# Fitting a nanobody to a Simkania cupin domain

The starting design is a 113-residue nanobody, and its target is a cupin type-2 domain-containing protein from Simkania. Every structure and binding verdict here is computed, not measured.

Target sequence: MEKRFHFQAMEWEPIKNKLSIRQVDGKNITILNAQFEKGCLVERHQHANEQVSYVLKGCLKGTVGENEYLLKEGDAILIPPNIPHDWKALEDTITLEVFSPTREKPQFND

Starting nanobody: QVQLQESGGGLVQPGGSLRLSCAASGTLIEDNLMGWYRQAPGKERELVASITSTGRTKYAESVEGRFTISRDNVKNTLYLQMNSLKPEDTAMYYCRDHFWNSWGQGTQVTVSS

The two are predicted to dock like this:
Amino acid sequence: MEKRFHFQAMEWEPIKNKLSIRQVDGKNITILNAQFEKGCLVERHQHANEQVSYVLKGCLKGTVGENEYLLKEGDAILIPPNIPHDWKALEDTITLEVFSPTREKPQFND
Amino acid sequence: QVQLQESGGGLVQPGGSLRLSCAASGTLIEDNLMGWYRQAPGKERELVASITSTGRTKYAESVEGRFTISRDNVKNTLYLQMNSLKPEDTAMYYCRDHFWNSWGQGTQVTVSS
Repeated sequence: MEKRFHFQAMEWEPIKNKLSIRQVDGKNITILNAQFEKGCLVERHQHANEQVSYVLKGCLKGTVGENEYLLKEGDAILIPPNIPHDWKALEDTITLEVFSPTREKPQFND
Repeated sequence: QVQLQESGGGLVQPGGSLRLSCAASGTLIEDNLMGWYRQAPGKERELVASITSTGRTKYAESVEGRFTISRDNVKNTLYLQMNSLKPEDTAMYYCRDHFWNSWGQGTQVTVSS
């Protein structure tokens, strides 16, 4: 069954130092807003999920694979499965993040 | 890779106490939203307690006042102190790193006379 939600009505959940999210999980997709305080670091990591990060406001700097990127408002990046990446918020930043498959279930064999 | 290992479960009588531990590697638990969950037979896994990077805590209504979540950042270990245990608290207890979406394998808590 379809499910309507309003991100703007959802509370921010502080998930990591200087980083909060508001998240919805479907069967195959996770979609979330991420709110980064300036200086937030997301350490280099990888996961089996394919990910799209779309900057709604602010600025992120980091690497995907071997390449460095600066993402500003309106920029998006597709991160293929198992590609290492990291980010630093150069200013207060809000993104839309999409993951497939969903982040709901734990992954023990990756 | 993030790994979480729970310990400290066991059999305890009603009114007793247990302290669960979750040893973490591959992540600094002080940076991430950490949580304890439980799953009783035939039920869905439910959040019991959580702690943010700044130390703010939340508890399920059913355990508030009886359970305390805490962490030792030097040992990189998350704790759940469980007091005044009830038969309803019987479950497999799991540690979770919410940012990395990583789970431990669980430790069994059984409260029975």

Numbering runs sequentially along each chain and follows no antibody scheme.

The nanobody's CDR1 and CDR2 loops lie along a target strand, E13 to K16, and the loop residue N17 that follows it. CDR3 rests against target I15, K16, L19, V42 and H45 and hydrogen bonds to R103. Each new design is made by substituting nanobody residues in the best design so far, and is compared with it.

## CDR1 and CDR3 around target I15

Nanobody N32 hydrogen bonds to target K16, while R56 in CDR2 has no steady partner. Could N32->A/R56->Q cost the binder some of its grip?

Prediction: Yes, the grip loosens, and no reliable pose emerges. Alanine cannot make the side-chain bond to K16 and glutamine removes a positive charge, so either could be responsible.

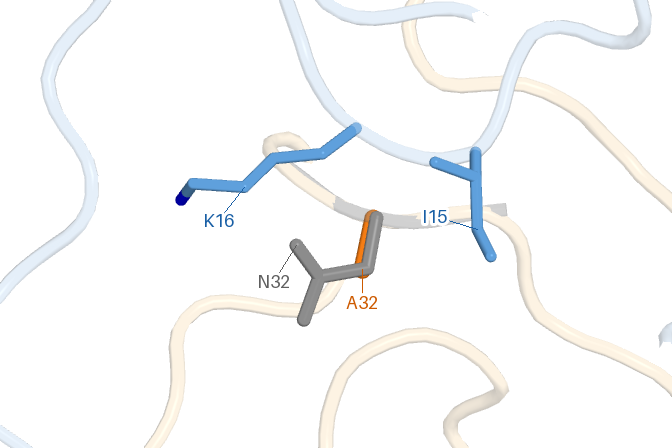
N32->A near target I15 and K16, with the old side chain gray, the new one orange and target residues blue. In every panel, a dashed line is a polar contact in that particular model; only those that persist from model to model count as bonds in the text.

In CDR1, L33 lies against target E13 and I15 and shares a backbone hydrogen bond with I15. Is the L33->H version a better binder?

Prediction: No, it is a poorer one, with no trustworthy placement on the target. A rigid, polar ring probably makes a bad neighbor for the hydrocarbon side chain of I15.

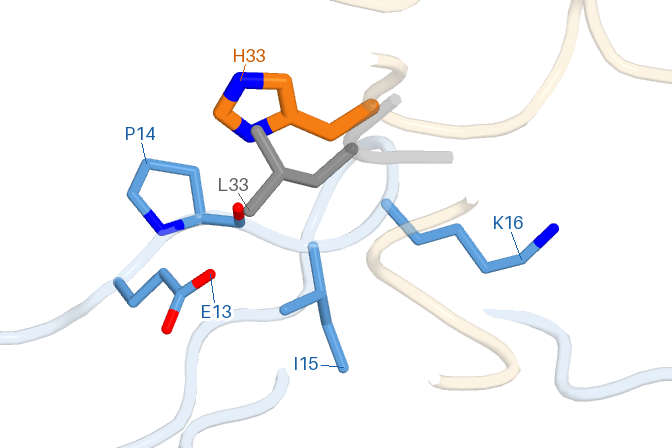
L33->H beside target E13, P14, I15 and K16.

In CDR3, N101 hydrogen bonds to the backbone of target R103. True or false: N101->Q changes binding very little.

Prediction: False; binding improves. Glutamine, one carbon longer, rests against R103 and bonds to the backbone of target E104 instead. The pose shifts: nanobody L33 gains target P106, and framework L47 gains P106 and Q107, while L33 leaves E13 and H98 leaves I15. The extra reach seems to seat the binder better against this loop, and Q101 is carried forward.

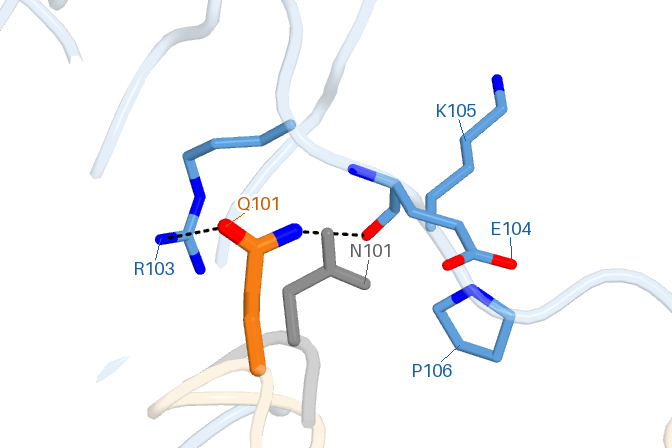
N101->Q with target R103 through P106.

Nearby F99 nestles among target I15, K16, L19 and V42, with a backbone hydrogen bond to R103. Is binding preserved in the F99->G variant?

Prediction: No, it is sharply reduced, and the pose becomes uncertain. Glycine leaves nothing to cover this largely hydrophobic patch, and may also make CDR3 floppier.

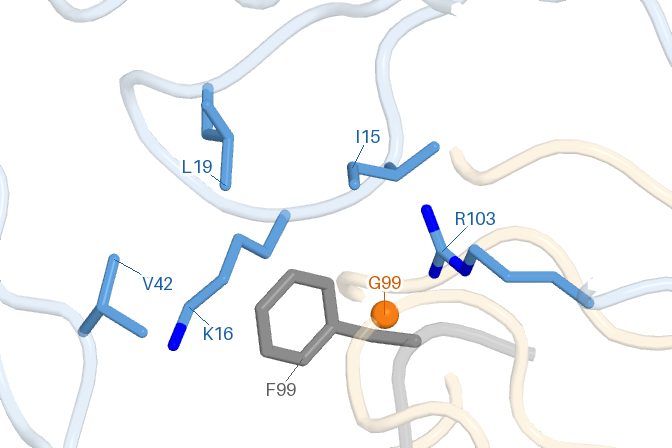
F99->G among target I15, K16, L19, V42 and R103.

## CDR1 and CDR2 along the target strand

Nanobody L33 now touches target I15 and P106, and S53 in CDR2 touches N17. Which binds more tightly, L33->V/S53->T or the best design so far?

Prediction: The best design so far. V33 keeps the packing and backbone bond with I15 but loses P106, and T53 moves to K16. Nanobody T52 loses target P14, though W100 gains V42. Both new side chains branch close to the backbone, which may be awkward against the strand.

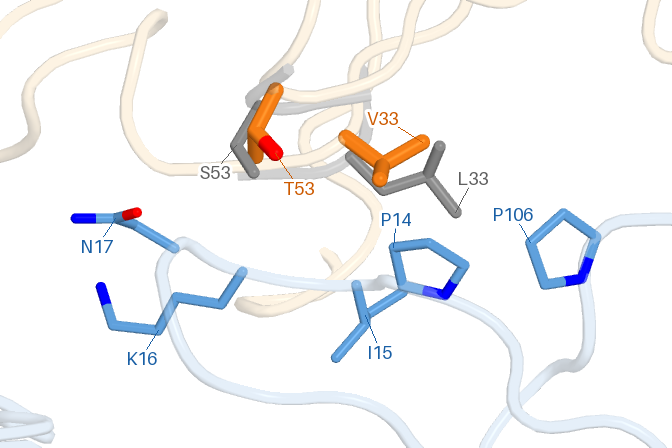
L33->V/S53->T with target P14 through N17, and P106.

Could L33->D/S53->H, replacing the same leucine on target I15 and P106 and the serine on N17, weaken the grip?

Prediction: Yes, it weakens, and the binder finds no convincing pose. Aspartate would put a charge against hydrophobic I15, and histidine needs much more room than serine. Either might cause the loss.

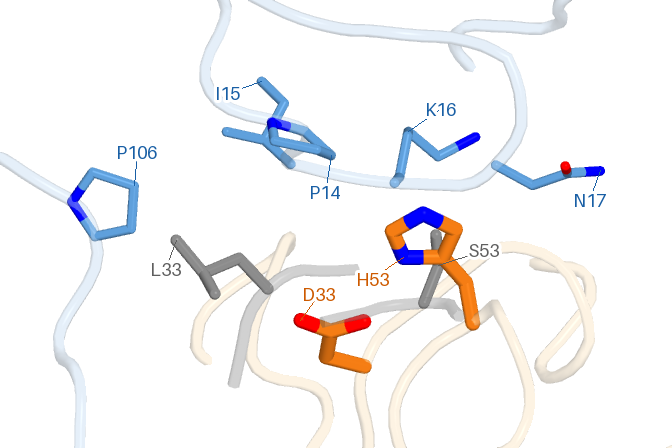
L33->D/S53->H beside target I15, N17 and P106.

L33->K/S53->A puts a long, positive side chain at the leucine's site by target I15 and removes the serine hydroxyl near N17. Does that make a better binder?

Prediction: No, a poorer one, again without a dependable pose. With the histidine and aspartate designs, this suggests that position 33 dislikes polar groups, although S53->A may contribute here.

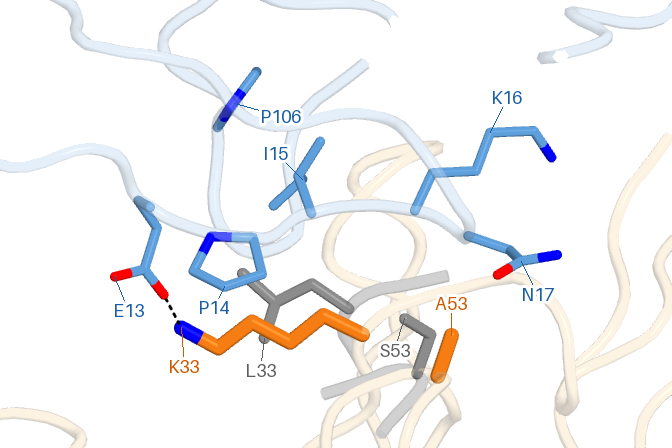
L33->K/S53->A near target E13, I15, N17 and P106.

Nanobody T52 leans on target P14, next along the strand from the I15 that L33 holds. True or false: L33->A/T52->V makes little difference to binding.

Prediction: False; binding improves. A33 loses P106 but keeps its packing and backbone bond with I15, and V52 touches both E13 and P14. Nanobody S53 leaves N17 and hydrogen bonds to the P14 backbone, while N32 loses its bond to K16.

A smaller residue at 33 and a methyl in place of the hydroxyl at 52 may together let CDR2 settle against the strand. Neither is tested alone, and both are carried forward.

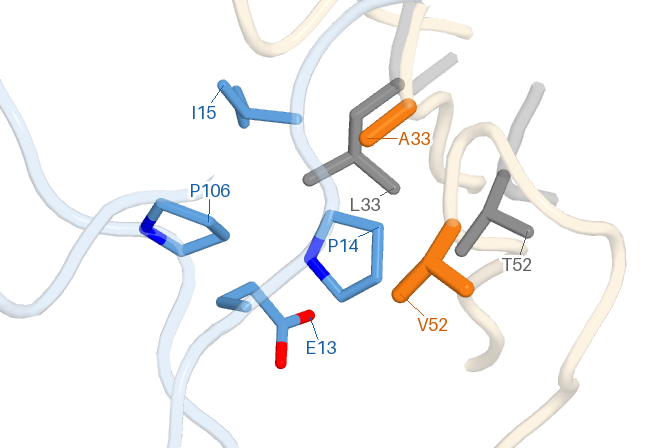
L33->A/T52->V with target E13, P14, I15 and P106.

Nanobody A33 sits on target I15, and S53 now touches and hydrogen bonds to both P14 and K16. Is binding preserved with A33->L/S53->A?

Prediction: No, it is reduced. L33 holds I15 much as alanine does, but A53 gives up the serine's bonds and touches N17 instead. The N32 bond to target K16 returns, while V52 loses E13, T54 loses P14 and L47 loses P106. The larger leucine, the missing hydroxyl or both appear to undo the close fit of CDR2.

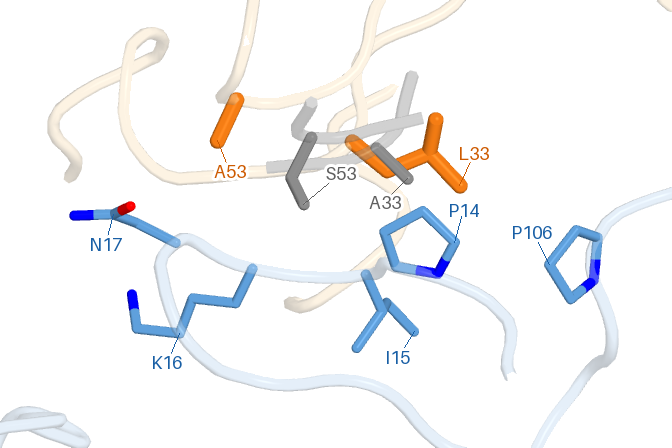
A33->L/S53->A along target P14 through N17, with P106.

## Charged and aromatic contacts across the interface

In CDR3, R96 forms a salt bridge with target E104, while S50 in CDR2 only grazes F108. Which binds more tightly, S50->G/R96->N or the best design so far?

Prediction: The best design so far, by a wide margin. The variant has no credible pose. Asparagine is short and neutral, so the lost salt bridge is a likely cause, though glycine could also unsettle CDR2.

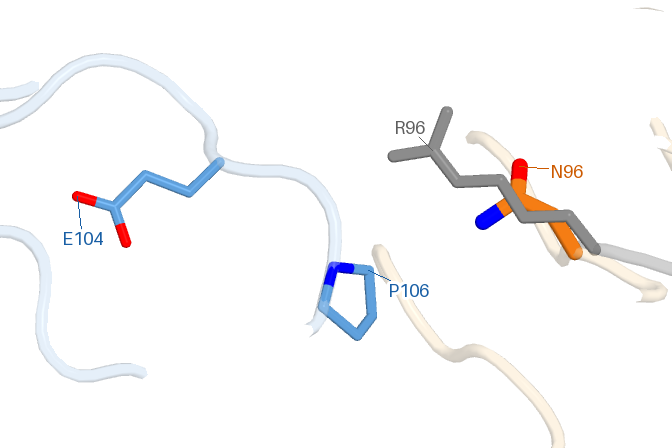
R96->N near target E104 and P106.

Nanobody S53 bonds to target P14 and K16, and Y59 just brushes F108. Could S53->D/Y59->W cost some grip?

Prediction: Yes, the grip loosens. D53 moves to N17, and W59 finds no lasting contact. Nanobody K58 gains a salt bridge with target E13 and N32 regains K16, but V52 loses E13, L47 loses P106 and D31 no longer packs against N17. Aspartate's side chain cannot donate a hydrogen bond as serine's can, which may be part of the cost.

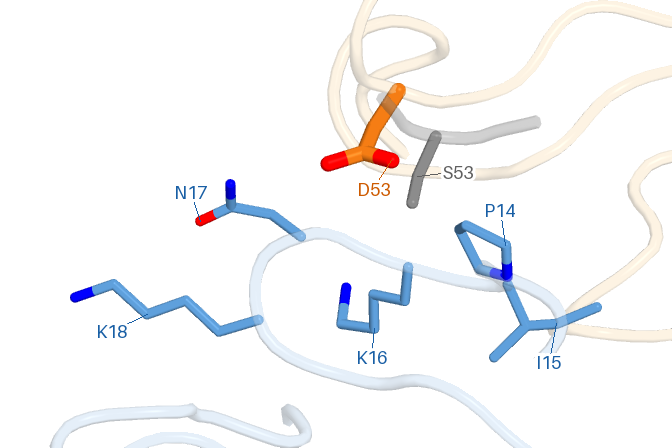
S53->D beside target P14 through K18.

In CDR1, D31 touches target N17 and shares a backbone bond with it, but also sits near the like charge of E43. Is the D31->Y version a better binder?

Prediction: No, it is a far poorer one. Y31 keeps the N17 contacts, and framework E61 gains a hydrogen bond with target D110. However, V52 loses E13 and S53 loses its bonds to P14. The bulky ring may disturb how CDR2 sits, outweighing any relief from charge repulsion.

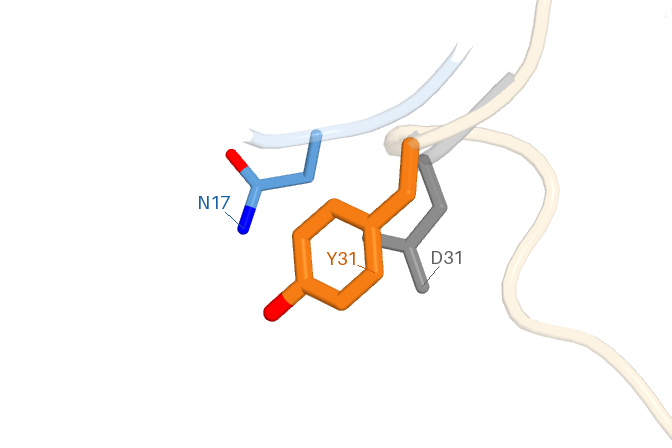
D31->Y beside target N17.

Nanobody A33 and F99 both touch target I15, and F99 also covers K16, L19 and V42. True or false: A33->F/F99->Y changes binding very little.

Prediction: False; binding deteriorates badly, leaving no clear pose. A ring at 33 may crowd I15, and tyrosine brings a hydroxyl into mostly nonpolar surroundings. This design cannot separate those effects.

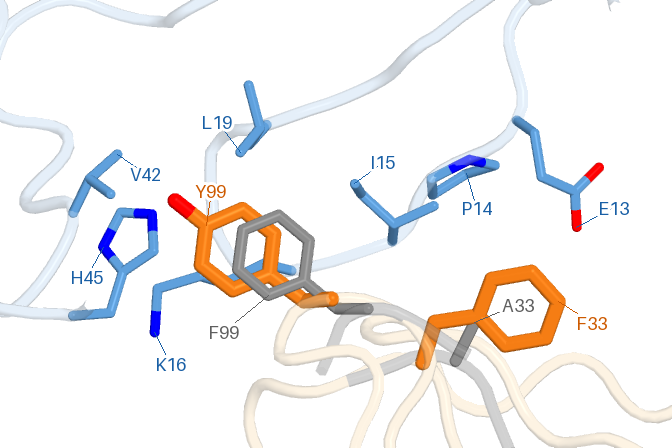
A33->F/F99->Y near target I15, K16, L19 and V42.

In CDR3, W100 rests on target H45. Is binding preserved in the W100->T variant?

Prediction: No, it is reduced. Threonine makes no steady contact, probably because it lacks the reach and broad face of tryptophan. Q101 also loses its bond to target E104, V52 loses E13, and S53 loses a bond to P14. Hydrogen bonds gained by nanobody N32, E61 and H98 do not appear to compensate.

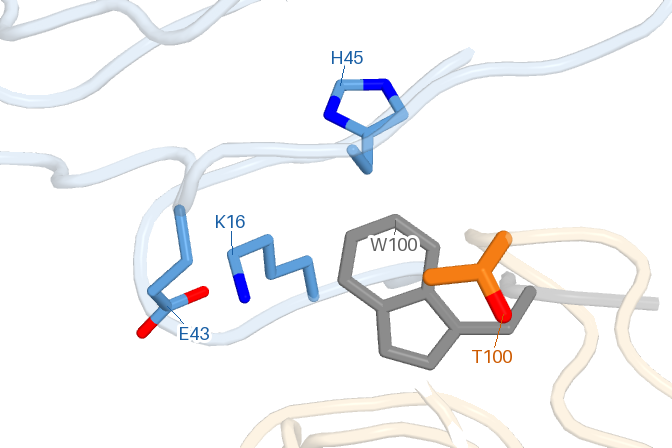
W100->T with target K16, E43 and H45.

## Around target P14 and R103

Nanobody L28 in CDR1 has no regular contact with the target, while T54 in CDR2 touches P14. Which binds more tightly, L28->S/T54->N or the best design so far?

Prediction: The L28->S/T54->N variant. S28 still has no steady partner and N54 still touches P14, so the contacts do not explain the gain. Both substitutions are carried forward.

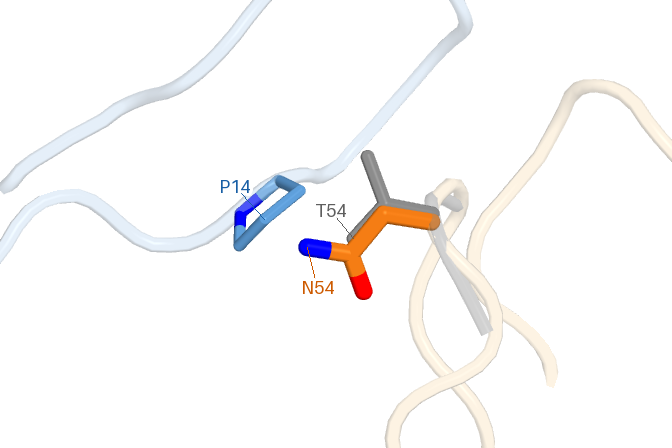
T54->N beside target P14.

Nanobody V52 lies against target E13 and P14, and Q101 rests on R103 while bonding to the E104 backbone. Could V52->T/Q101->Y loosen the grip?

Prediction: Yes, it loosens. T52 keeps only P14. Y101 stays on R103 but hydrogen bonds to target Q23 instead of E104. Nanobody F99 loses its backbone bond to R103, although R96 gains a bond to the E104 backbone. Valine's methyl and glutamine's flexible amide probably suit these sites better, but their shares cannot be separated.

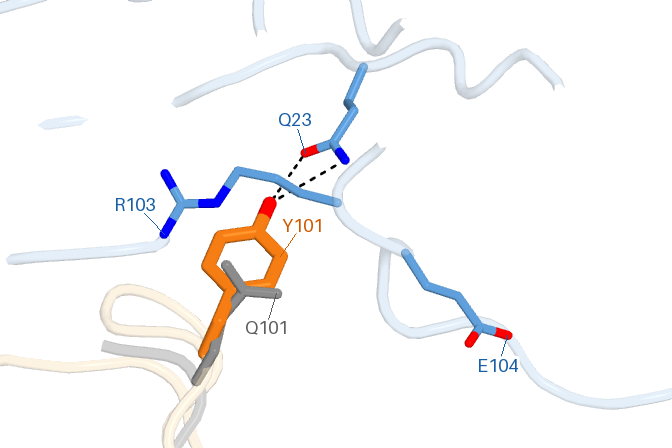
Q101->Y with target Q23, R103 and E104.

## What this target wants from a binder

The best design overall carries L28->S/L33->A/T52->V/T54->N/N101->Q. It is predicted to bind far better than the start, with moderate confidence in the modelled interface.

Final nanobody: QVQLQESGGGLVQPGGSLRLSCAASGTSIEDNAMGWYRQAPGKERELVASIVSNGRTKYAESVEGRFTISRDNVKNTLYLQMNSLKPEDTAMYYCRDHFWQSWGQGTQVTVSS

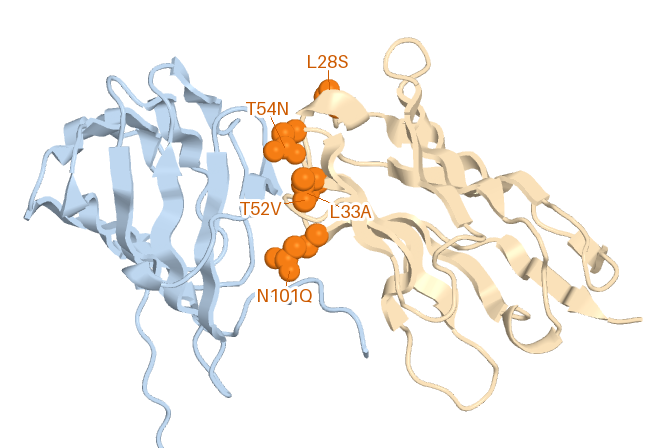
The whole final complex, with the target pale blue, the binder pale orange and side chains that differ from the start as orange spheres.

Along the target strand, the predictions favor a close fit, with nanobody positions 31, 33 and 53 making backbone hydrogen bonds to target N17, I15 and P14. The preferred combination is aspartate at 31, a small nonpolar alanine at 33, valine at 52 against E13 and P14, and serine at 53. Serine at 28 and asparagine at 54 help as a pair, for unclear reasons.

In CDR3, the predictions favor phenylalanine at 99 over target I15, L19 and V42, and tryptophan at 100 on H45. The target's R103 and E104 are best met by glutamine at 101 and, on less direct evidence, a positive arginine at 96. Framework L47 adds hydrophobic contact with target P106 through F108.

The predictions argue against stripping the rings from 99 or 100, putting tyrosine at 31, or placing charges or rings at 33. Every design that replaces S53 also fares worse, though always alongside another substitution. Even a new salt bridge or hydrogen bond elsewhere does not rescue the designs modelled as losing their fit against the strand.